# Fitting a nanobody to a lipoyl-binding domain

How do you grip a surface where greasy side chains sit right beside charged ones? This site on a bacterial lipoyl-binding domain-containing protein mixes leucines, prolines, valine and methionine with glutamates, arginine and lysine. A binder has to cover the nonpolar parts without stranding a charge away from water.

The target sequence: MAEEIVEAPMRGRVIRVHVQSGSRVNEGDKICDIEALKLEVPILATVSGTVKTIHVSAGQTVEGGDPLAVIGE

The starting binder, a 125-residue nanobody: DVQLVESGGGLVQAGGSLRLSCAASGFTFSSYAIYWGRQAPGKGREWVSGIFPNGITKAYASSVKGRFTISRDNAKNTLYLQMNNLKPEDTALYYCAKFKVKGPKGELDEEDFYWGQGTQVTVSS

Predicted starting complex, target first:
């Protein structure tokens, strides 16, 4: 029943999303990329599991601490 | 007190390499993303690269991607920047920086970071 929330590290704009609900990921796999500070920041899975929810889409602005994805068993 | 102290700068010919270091103290180094920025004479500051606490997530400006490699050694509280294939346009004061808080919100400006004093890199043609 444990779920892990992958959060934005800072304010940024989502460039692309690499997964969808139901995707299987390993720790270190890309979830999405954001642009922040004019850098392309890859957002990586913090645990292995199944993506339960993806909260963002390309073009969306996020703030630091915003949930980006939920990974569960 | 937070301190960030850069070293490793110098004069190098175009095509050459340098490795910069940033010694950190006064905070839990392993818990923060740390960044390299630079400022060329007469120009605004630009961000060059960042590395996240996990040591795997790394970001680069398009102008340096493929040439620069950021890394960190959490046991030594040290951030590194390996700069290869240096070009005259890489000439700048290079500094490391960290956010004052985890998960900052809103548009970031210079007041949202702790900054090092910088180390000069000069690339001759």
């Amino acid at each position: 029943m444990a779920e892990e929330i992958v959060e934005a590290p800072m304010r940024g704009r989502v460039i692309r999303v690499h997964v969808q609900s139901g995707s299987r990921v390993n720790e270190g796999d890309k979830i999405c990329d954001i642009e922040a500070l004019k850098l392309e920041v890859p957002i990586l899975a913090t645990v292995s599991g199944t993506v339960k929810t993806i909260h963002v889409s390309a073009g969306q602005t996020v703030e630091g601490g915003d949930p980006l994805a939920v990974i569960g068993e | 007190d937070v301190q960030l102290v850069e070293s490793g700068g110098g004069l190098v010919q175009a095509g050459g390499s340098l490795r910069l270091s940033c010694a950190a103290s006064g905070f839990t180094f392993s818990s923060y993303a740390i960044y390299w920025g630079r400022q060329a004479p007469g120009k605004g500051r630009e961000w060059v690269s960042g590395i996240f606490p996990n040591g795997i997530t790394k970001a680069y400006a398009s102008s340096v991607k493929g040439r620069f490699t950021i890394s960190r050694d959490n046991a030594k509280n040290t951030l590194y920047l390996q700069m290869n294939n240096l070009k005259p346009e890489d000439t700048a004061l290079y500094y490391c920086a960290k956010f004052k808080v985890k998960g900052p919100k809103g548009e970031l400006d210079e007041e949202d970071f702790y900054w090092g004093q910088g180390t000069q890199v000069t690339v001759s043609s």

Numbering runs sequentially along each chain and follows no antibody scheme. Every structure here is model-generated and every binding effect is predicted from those interfaces, so nothing is measured.

At the start, binder Tyr35 and Trp47 cover target Leu37 and Leu39. Of the nanobody's three binding loops, CDR2 meets target Pro9 and the strand from Leu39 to Pro42, while CDR3 reaches target Met10, Leu37, Glu63 and Gly64. All substitutions are in the binder, and each mutant is built on the current lead, initially this starting design.

## Mutant 1

Here's the deal with tyrosine 35 to asparagine: it is predicted to bind worse. The CDR1 tyrosine rests against target Leu37 and Leu39, and a short, polar amide is probably a poor replacement for that ring. The mutant has no reliable pose, so its new contacts are unknown.

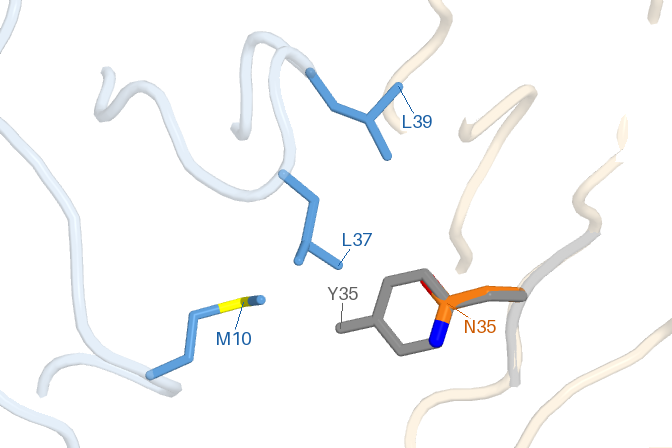
Tyrosine 35 to asparagine, overlaid on the lead's pose, with the old side chain gray, the new one orange, and target Met10, Leu37 and Leu39 blue. These views use one predicted model apiece and draw its polar contacts as dashes; the text goes by what most predictions agree on, which may be fewer bonds.

## Mutant 2

With tyrosine 35 to arginine, phenylalanine 52 to leucine and leucine 108 to methionine included, the binder is expected to underperform the current lead. It loses the rings that cover target Leu37, Leu39, Pro9 and Val41, and cannot be placed confidently. A charge beside the leucines may hurt, but the three effects are inseparable.

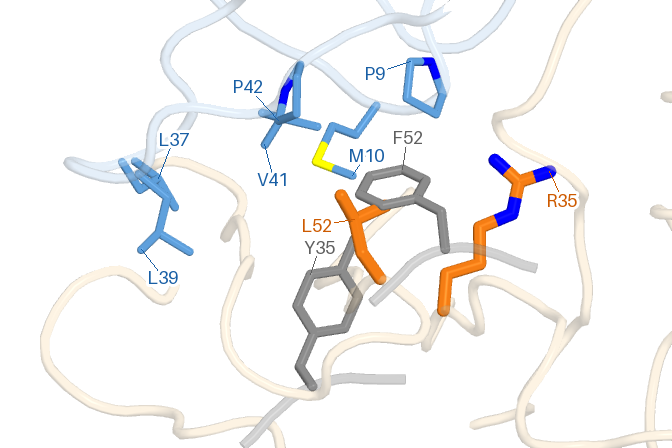
Phenylalanine 52 to leucine and tyrosine 35 to arginine, with target Pro9, Leu37, Leu39 and Val41.

## Mutant 3

For proline 104 to tyrosine, the prediction is essentially no change. Both CDR3 residues lean on target Met10. A backbone hydrogen bond to target Gly64 disappears, while binder Ile56 reaches target Leu44 and binder Lys65 forms a salt bridge with target Glu40. These may cancel out, and proline stays.

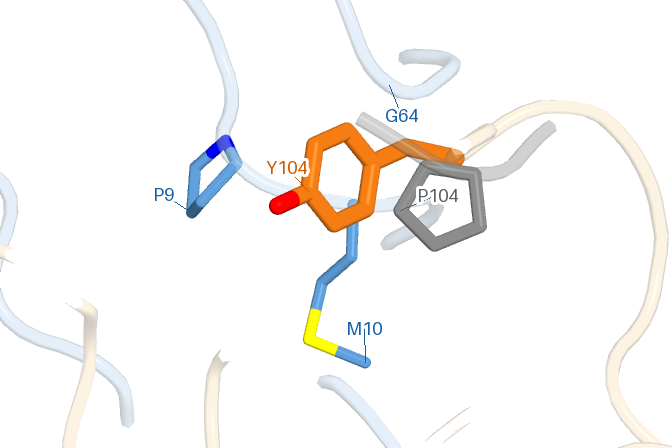
Proline 104 to tyrosine, with target Pro9, Met10 and Gly64.

## Mutant 4

With tyrosine 35 to glutamine, threonine 57 to proline and proline 104 to glutamate, predicted binding trails the current lead's. The original residues touch target Leu37, Leu39, Pro42 and Met10, all nonpolar. Glutamine and glutamate plausibly suit such partners poorly, though no dependable pose shows it.

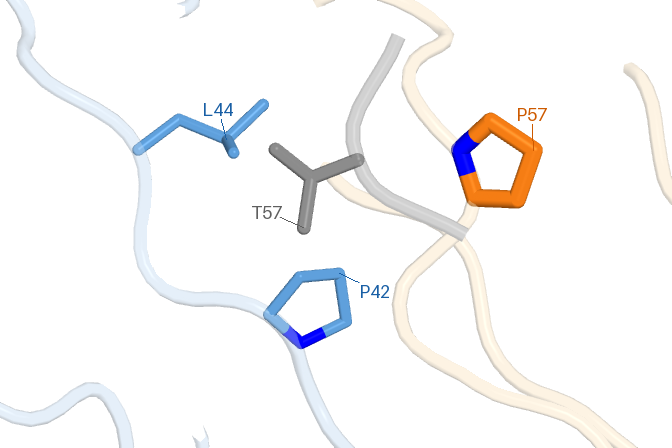
Threonine 57 to proline, overlaid on the lead's pose, with target Pro42 and Leu44.

## Mutant 5

Per the model, threonine 57 to methionine probably leaves recognition intact. The longer CDR2 side chain trades target Pro42 for Ile43. Binder Tyr60 adds a backbone hydrogen bond with target Glu40, and binder Glu107 meets target Arg11, but with no net benefit the substitution is dropped.

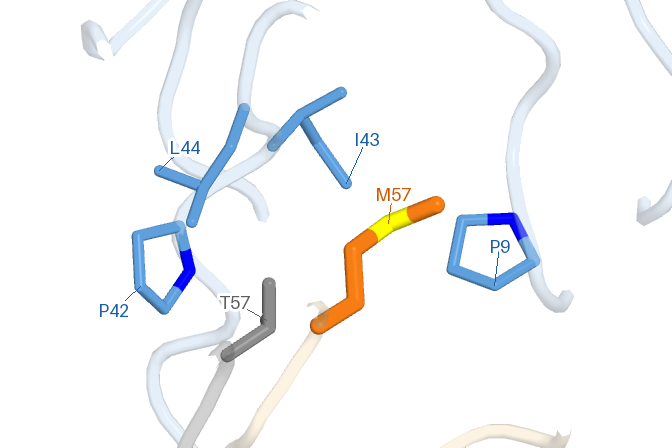
Threonine 57 to methionine, with target Pro42, Ile43 and Leu44.

## Mutant 6

Introduced into the current lead, proline 104 to methionine produces no net change in computed binding. Position 104 lets go of target Met10, and binder Thr57 leaves target Pro42, suggesting that neither contact is essential here. The lead stands.

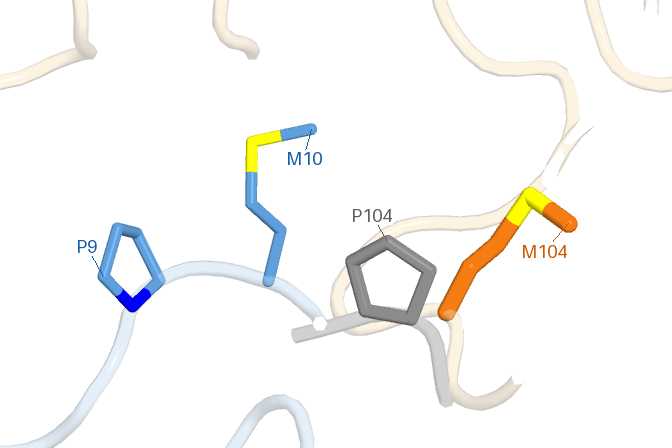
Proline 104 to methionine, with target Pro9 and Met10.

## Mutant 7

The story with leucine 108 to tyrosine is weaker predicted binding. This CDR3 leucine only grazes target Met10 and Leu37, yet replacing it leaves the pose uncertain. Such light contacts don't explain the loss, although tyrosine's hydroxyl-tipped ring may be hard to accommodate.

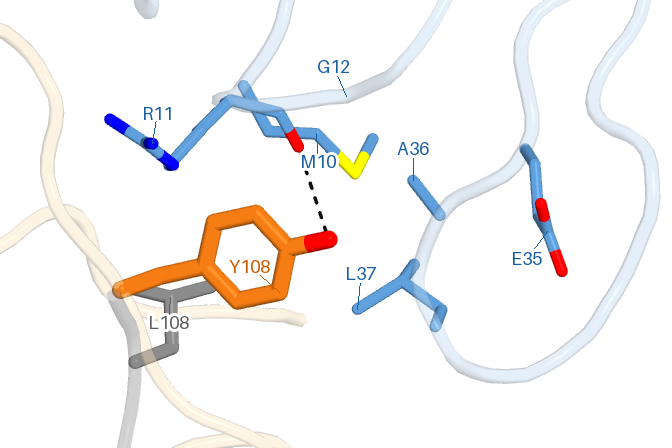
Leucine 108 to tyrosine, with target Met10, Arg11 and Leu37.

## Mutant 8

With lysine 58 to arginine in place, the binder is expected to track the current lead closely. Lysine skims target Glu40 and Pro42, and arginine skims only Pro42, so this CDR2 position seems peripheral. Binder Phe52 gains contact with target Met10, but the lead is unchanged.

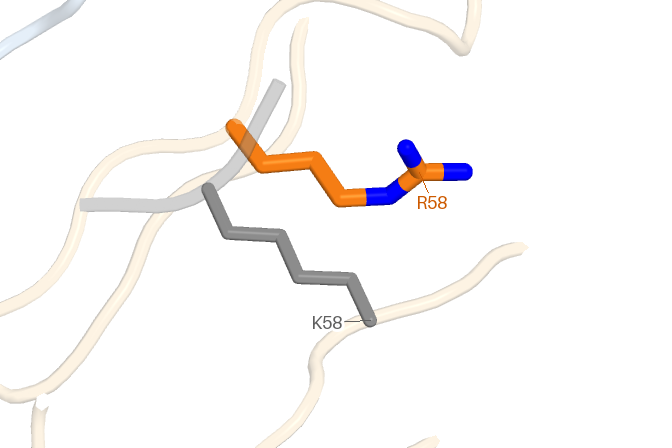
Lysine 58 to arginine, with no target residue near enough to draw.

## Mutant 9

For tyrosine 35 to isoleucine, isoleucine 56 to valine and alanine 59 to tyrosine, the prediction is a step backward, with no trustworthy pose. In the lead, Ile56 has no steady partner, while little Ala59 sits against target Leu39 and Val41. Crowding there, or losing the ring at 35, could be responsible.

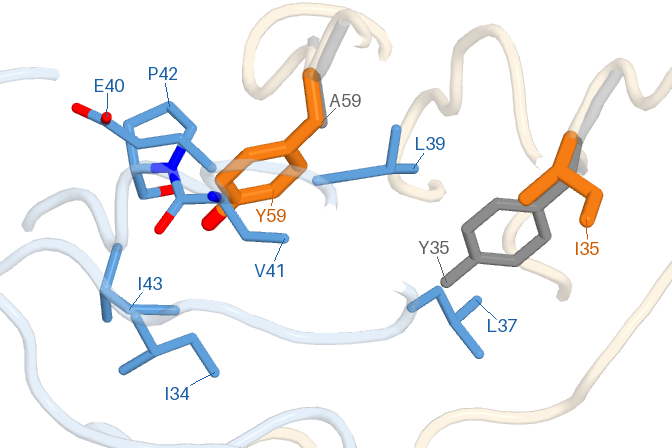
Alanine 59 to tyrosine and tyrosine 35 to isoleucine, overlaid on the lead's pose, with target Leu37, Leu39 and Val41.

## Mutant 10

After phenylalanine 52 to isoleucine, isoleucine 56 to phenylalanine and threonine 57 to arginine, modelled binding falls short of the current lead's. Reshaping CDR2 may disturb the fit of Phe52 on target Pro9 and Val41, and of Thr57 on target Pro42. The new arrangement is too uncertain to read.

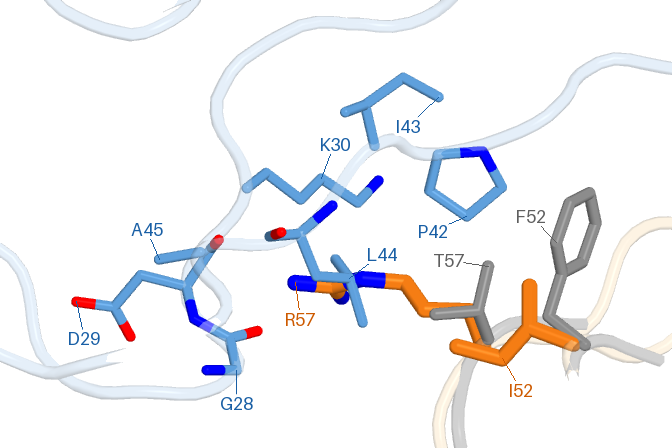
Threonine 57 to arginine and phenylalanine 52 to isoleucine, overlaid on the lead's pose, with target Pro42, Ile43 and Leu44.

## Mutant 11

Per the model, combining phenylalanine 99 to leucine, glycine 103 to isoleucine and aspartate 109 to glutamate probably enhances recognition greatly. Within CDR3, Ile103 settles against target Gly64, which the glycine only brushes. Leu99 eases off target Met10, and position 109 has no steady contact before or after.

Elsewhere, binder Glu107 gains a salt bridge to target Arg11, binder Lys105 presses against target Gly64, and binder Ile56 meets target Leu44. Replacing a flexible glycine may steady the loop, but no substitution can claim the credit alone. All three carry forward as the current lead.

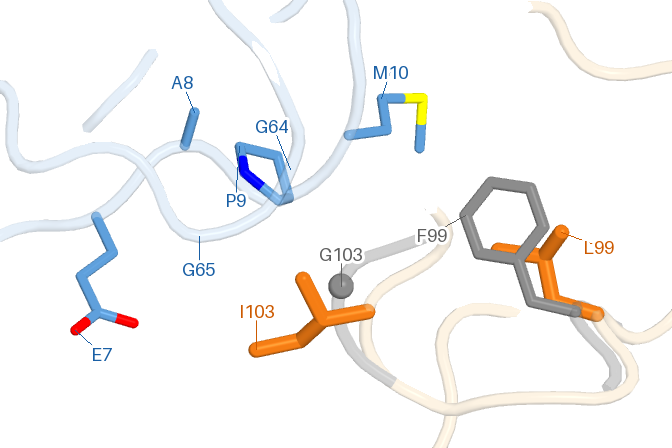
Glycine 103 to isoleucine and phenylalanine 99 to leucine, with target Pro9, Met10 and Gly64.

## Mutant 12

As long as it carries isoleucine 103 to glycine, glycine 106 to tyrosine and glutamate 107 to proline, the binder is expected to lag far behind the current lead. These positions lose their respective holds on target Gly64, Glu63 and Arg11, salt bridge included. Binder Thr57, Pro104 and Lys105 also lose contacts, consistent with the CDR3 tip coming loose.

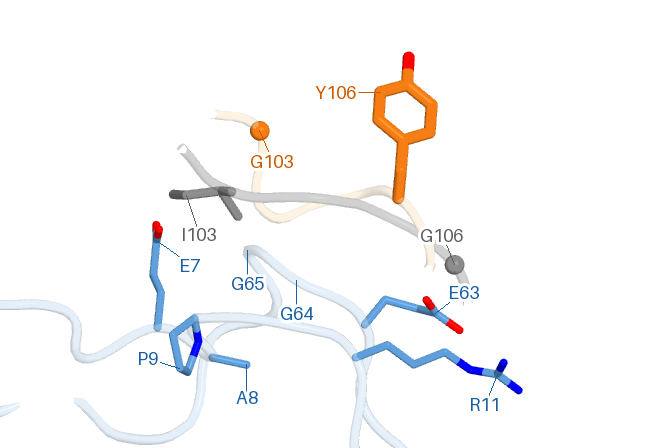
Isoleucine 103 to glycine and glycine 106 to tyrosine, with target Arg11, Glu63 and Gly64.

## Mutant 13

For alanine 59 to methionine, isoleucine 103 to methionine and leucine 108 to phenylalanine, the computed verdict is a regression. Met59 keeps target Leu39 and Val41, and Phe108 touches target Met10 as well as Leu37. However, Met103 leaves target Gly64, binder Lys105 loses its hydrogen bond there, and binder Ile56 and Pro104 lose their packing. Those losses apparently outweigh the extra contact.

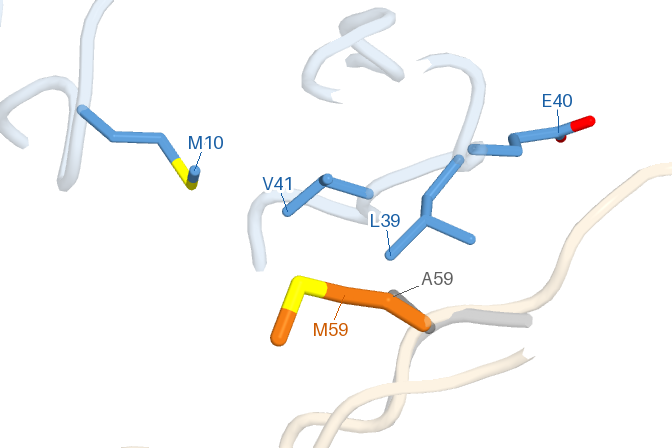
Alanine 59 to methionine, with target Leu39, Glu40 and Val41.

## Mutant 14

With leucine 99 to threonine, isoleucine 103 to leucine and leucine 108 to aspartate, predicted binding falls far below the current lead's. Thr99 has no steady contact, Leu103 shifts from target Gly64 to Pro9, and Asp108 puts a charge against target Leu37, which is probably costly. Binder Thr57 and Pro104 lose their packing, and Lys105 its hydrogen bond.

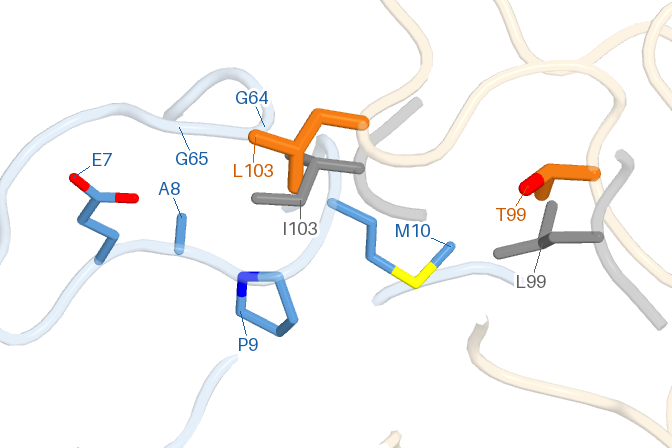
Isoleucine 103 to leucine and leucine 99 to threonine, with target Pro9, Met10 and Gly64.

## Mutant 15

Here's how threonine 57 to leucine, alanine 59 to asparagine and glycine 106 to aspartate fare: predicted binding is far worse. Without a convincing pose, any reason is tentative. Asparagine would bring polarity to target Leu39 and Val41, while aspartate could repel target Glu63, the glycine's hydrogen-bond partner.

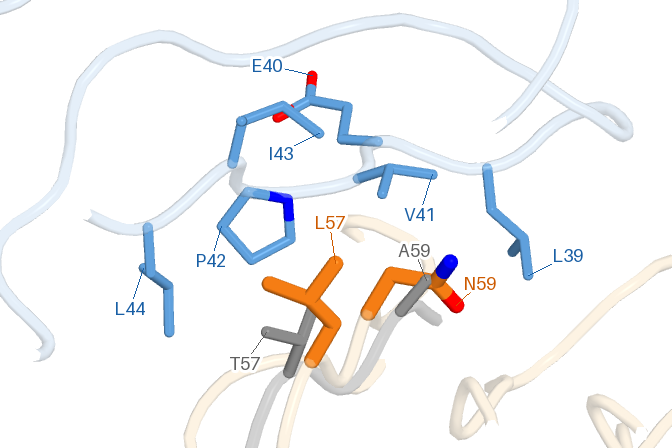
Alanine 59 to asparagine and threonine 57 to leucine, with target Leu39, Val41 and Pro42.

## Mutant 16

Given proline 104 to arginine, glutamate 107 to aspartate and leucine 108 to isoleucine, the binder is expected to underperform the current lead. Asp107 keeps the salt bridge to target Arg11 but loses the packing against it, and Ile108 touches target Met10 besides Leu37. Arg104 merely grazes target Met10, Gly64 and the like-charged Arg11, while binder Lys105 stops pressing on Gly64. The loop seems to fit less snugly.

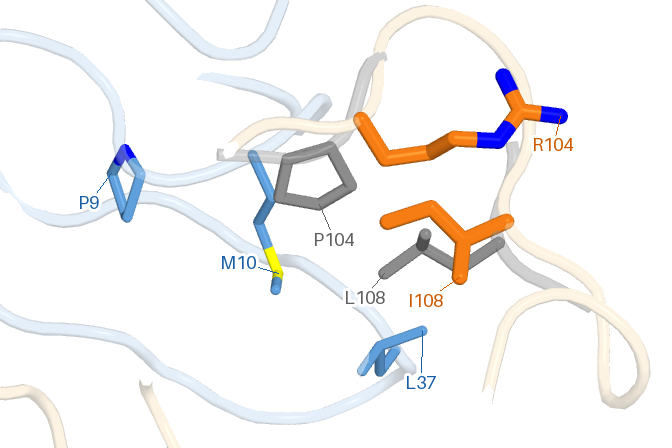
Proline 104 to arginine and leucine 108 to isoleucine, with target Pro9, Met10 and Leu37.

## Mutant 17

Per the model, tyrosine 35 to proline, phenylalanine 52 to proline and proline 104 to leucine together probably impair recognition severely. The aromatic rings facing target Leu37, Pro9 and Val41 are gone, as is the proline on target Met10, and no reliable pose emerges. The new prolines, lacking backbone amide hydrogens, may also distort the nanobody's fold.

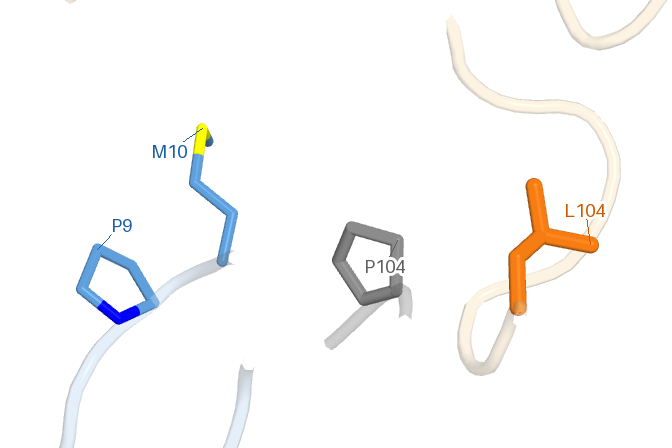
Proline 104 to leucine, overlaid on the lead's pose, with target Pro9 and Met10.

## Mutant 18

Introduced into the current lead, glycine 106 to asparagine produces a loss in predicted binding. Glycine's backbone hydrogen bond to target Glu63 gives way to glancing contacts with Glu63 and Arg11. Binder Glu107 loses its salt bridge and Lys105 its packing, suggesting that this turn needs glycine's small size or backbone freedom.

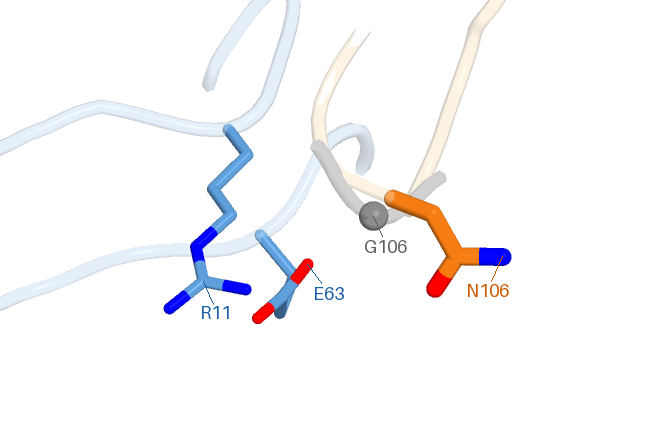
Glycine 106 to asparagine, with target Arg11 and Glu63.

## Mutant 19

The upshot of leucine 99 to isoleucine is better predicted binding, and the substitution is kept. The faint contact with target Met10 fades, while binder Tyr60 gains a backbone hydrogen bond with target Glu40. That bond also appears in mutant 5 without benefit, so contacts alone don't explain the gain.

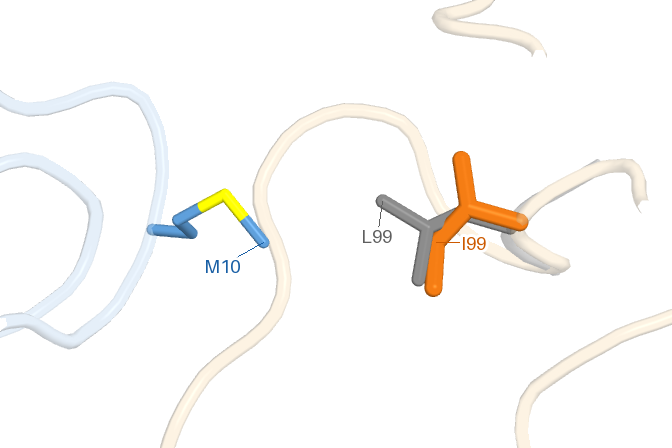
Leucine 99 to isoleucine, with target Met10.

## What this target wants

The best design is mutant 19, with a confidently modelled interface and far better predicted binding than the start. Its net substitutions are phenylalanine 99 to isoleucine, glycine 103 to isoleucine and aspartate 109 to glutamate.

The final sequence: DVQLVESGGGLVQAGGSLRLSCAASGFTFSSYAIYWGRQAPGKGREWVSGIFPNGITKAYASSVKGRFTISRDNAKNTLYLQMNNLKPEDTALYYCAKIKVKIPKGELEEEDFYWGQGTQVTVSS

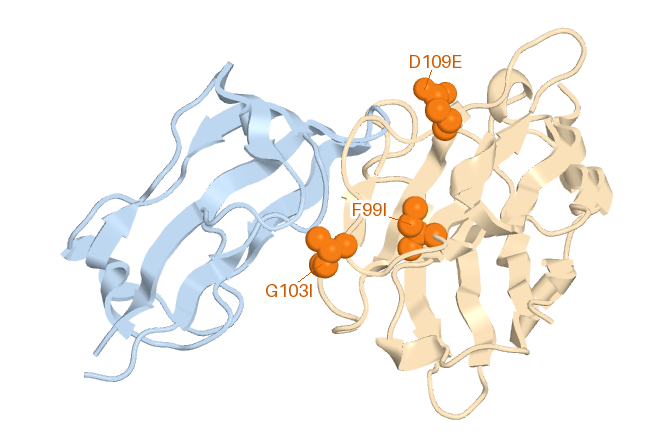
The final complex, with the target pale blue, the binder pale orange and side chains that differ from the start as orange spheres.

The predictions favor a nonpolar center: aromatic Tyr35 and Trp47 over target Leu37 and Leu39, Phe52 over target Pro9, Met10 and Val41, and small Ala59 against the target strand. Beside them, binder Ile56 covers target Leu44, while framework Tyr60 and Lys65 make polar links to target Glu40.

In CDR3, they favor isoleucine over leucine at 99, Ile103 against target Gly64, Gly106 bonding through its backbone to target Glu63, acidic Glu107 paired with target Arg11, and Leu108 on target Leu37. Binder positions 57, 58 and 104 tolerate the single substitutions tried, without gain.

They argue most directly against asparagine at binder positions 35 or 106 and tyrosine at 108. The combined mutants suggest, less firmly, avoiding charges against the target's leucines and substitutions that pull the CDR3 tip away from target Arg11, Glu63 and Gly64.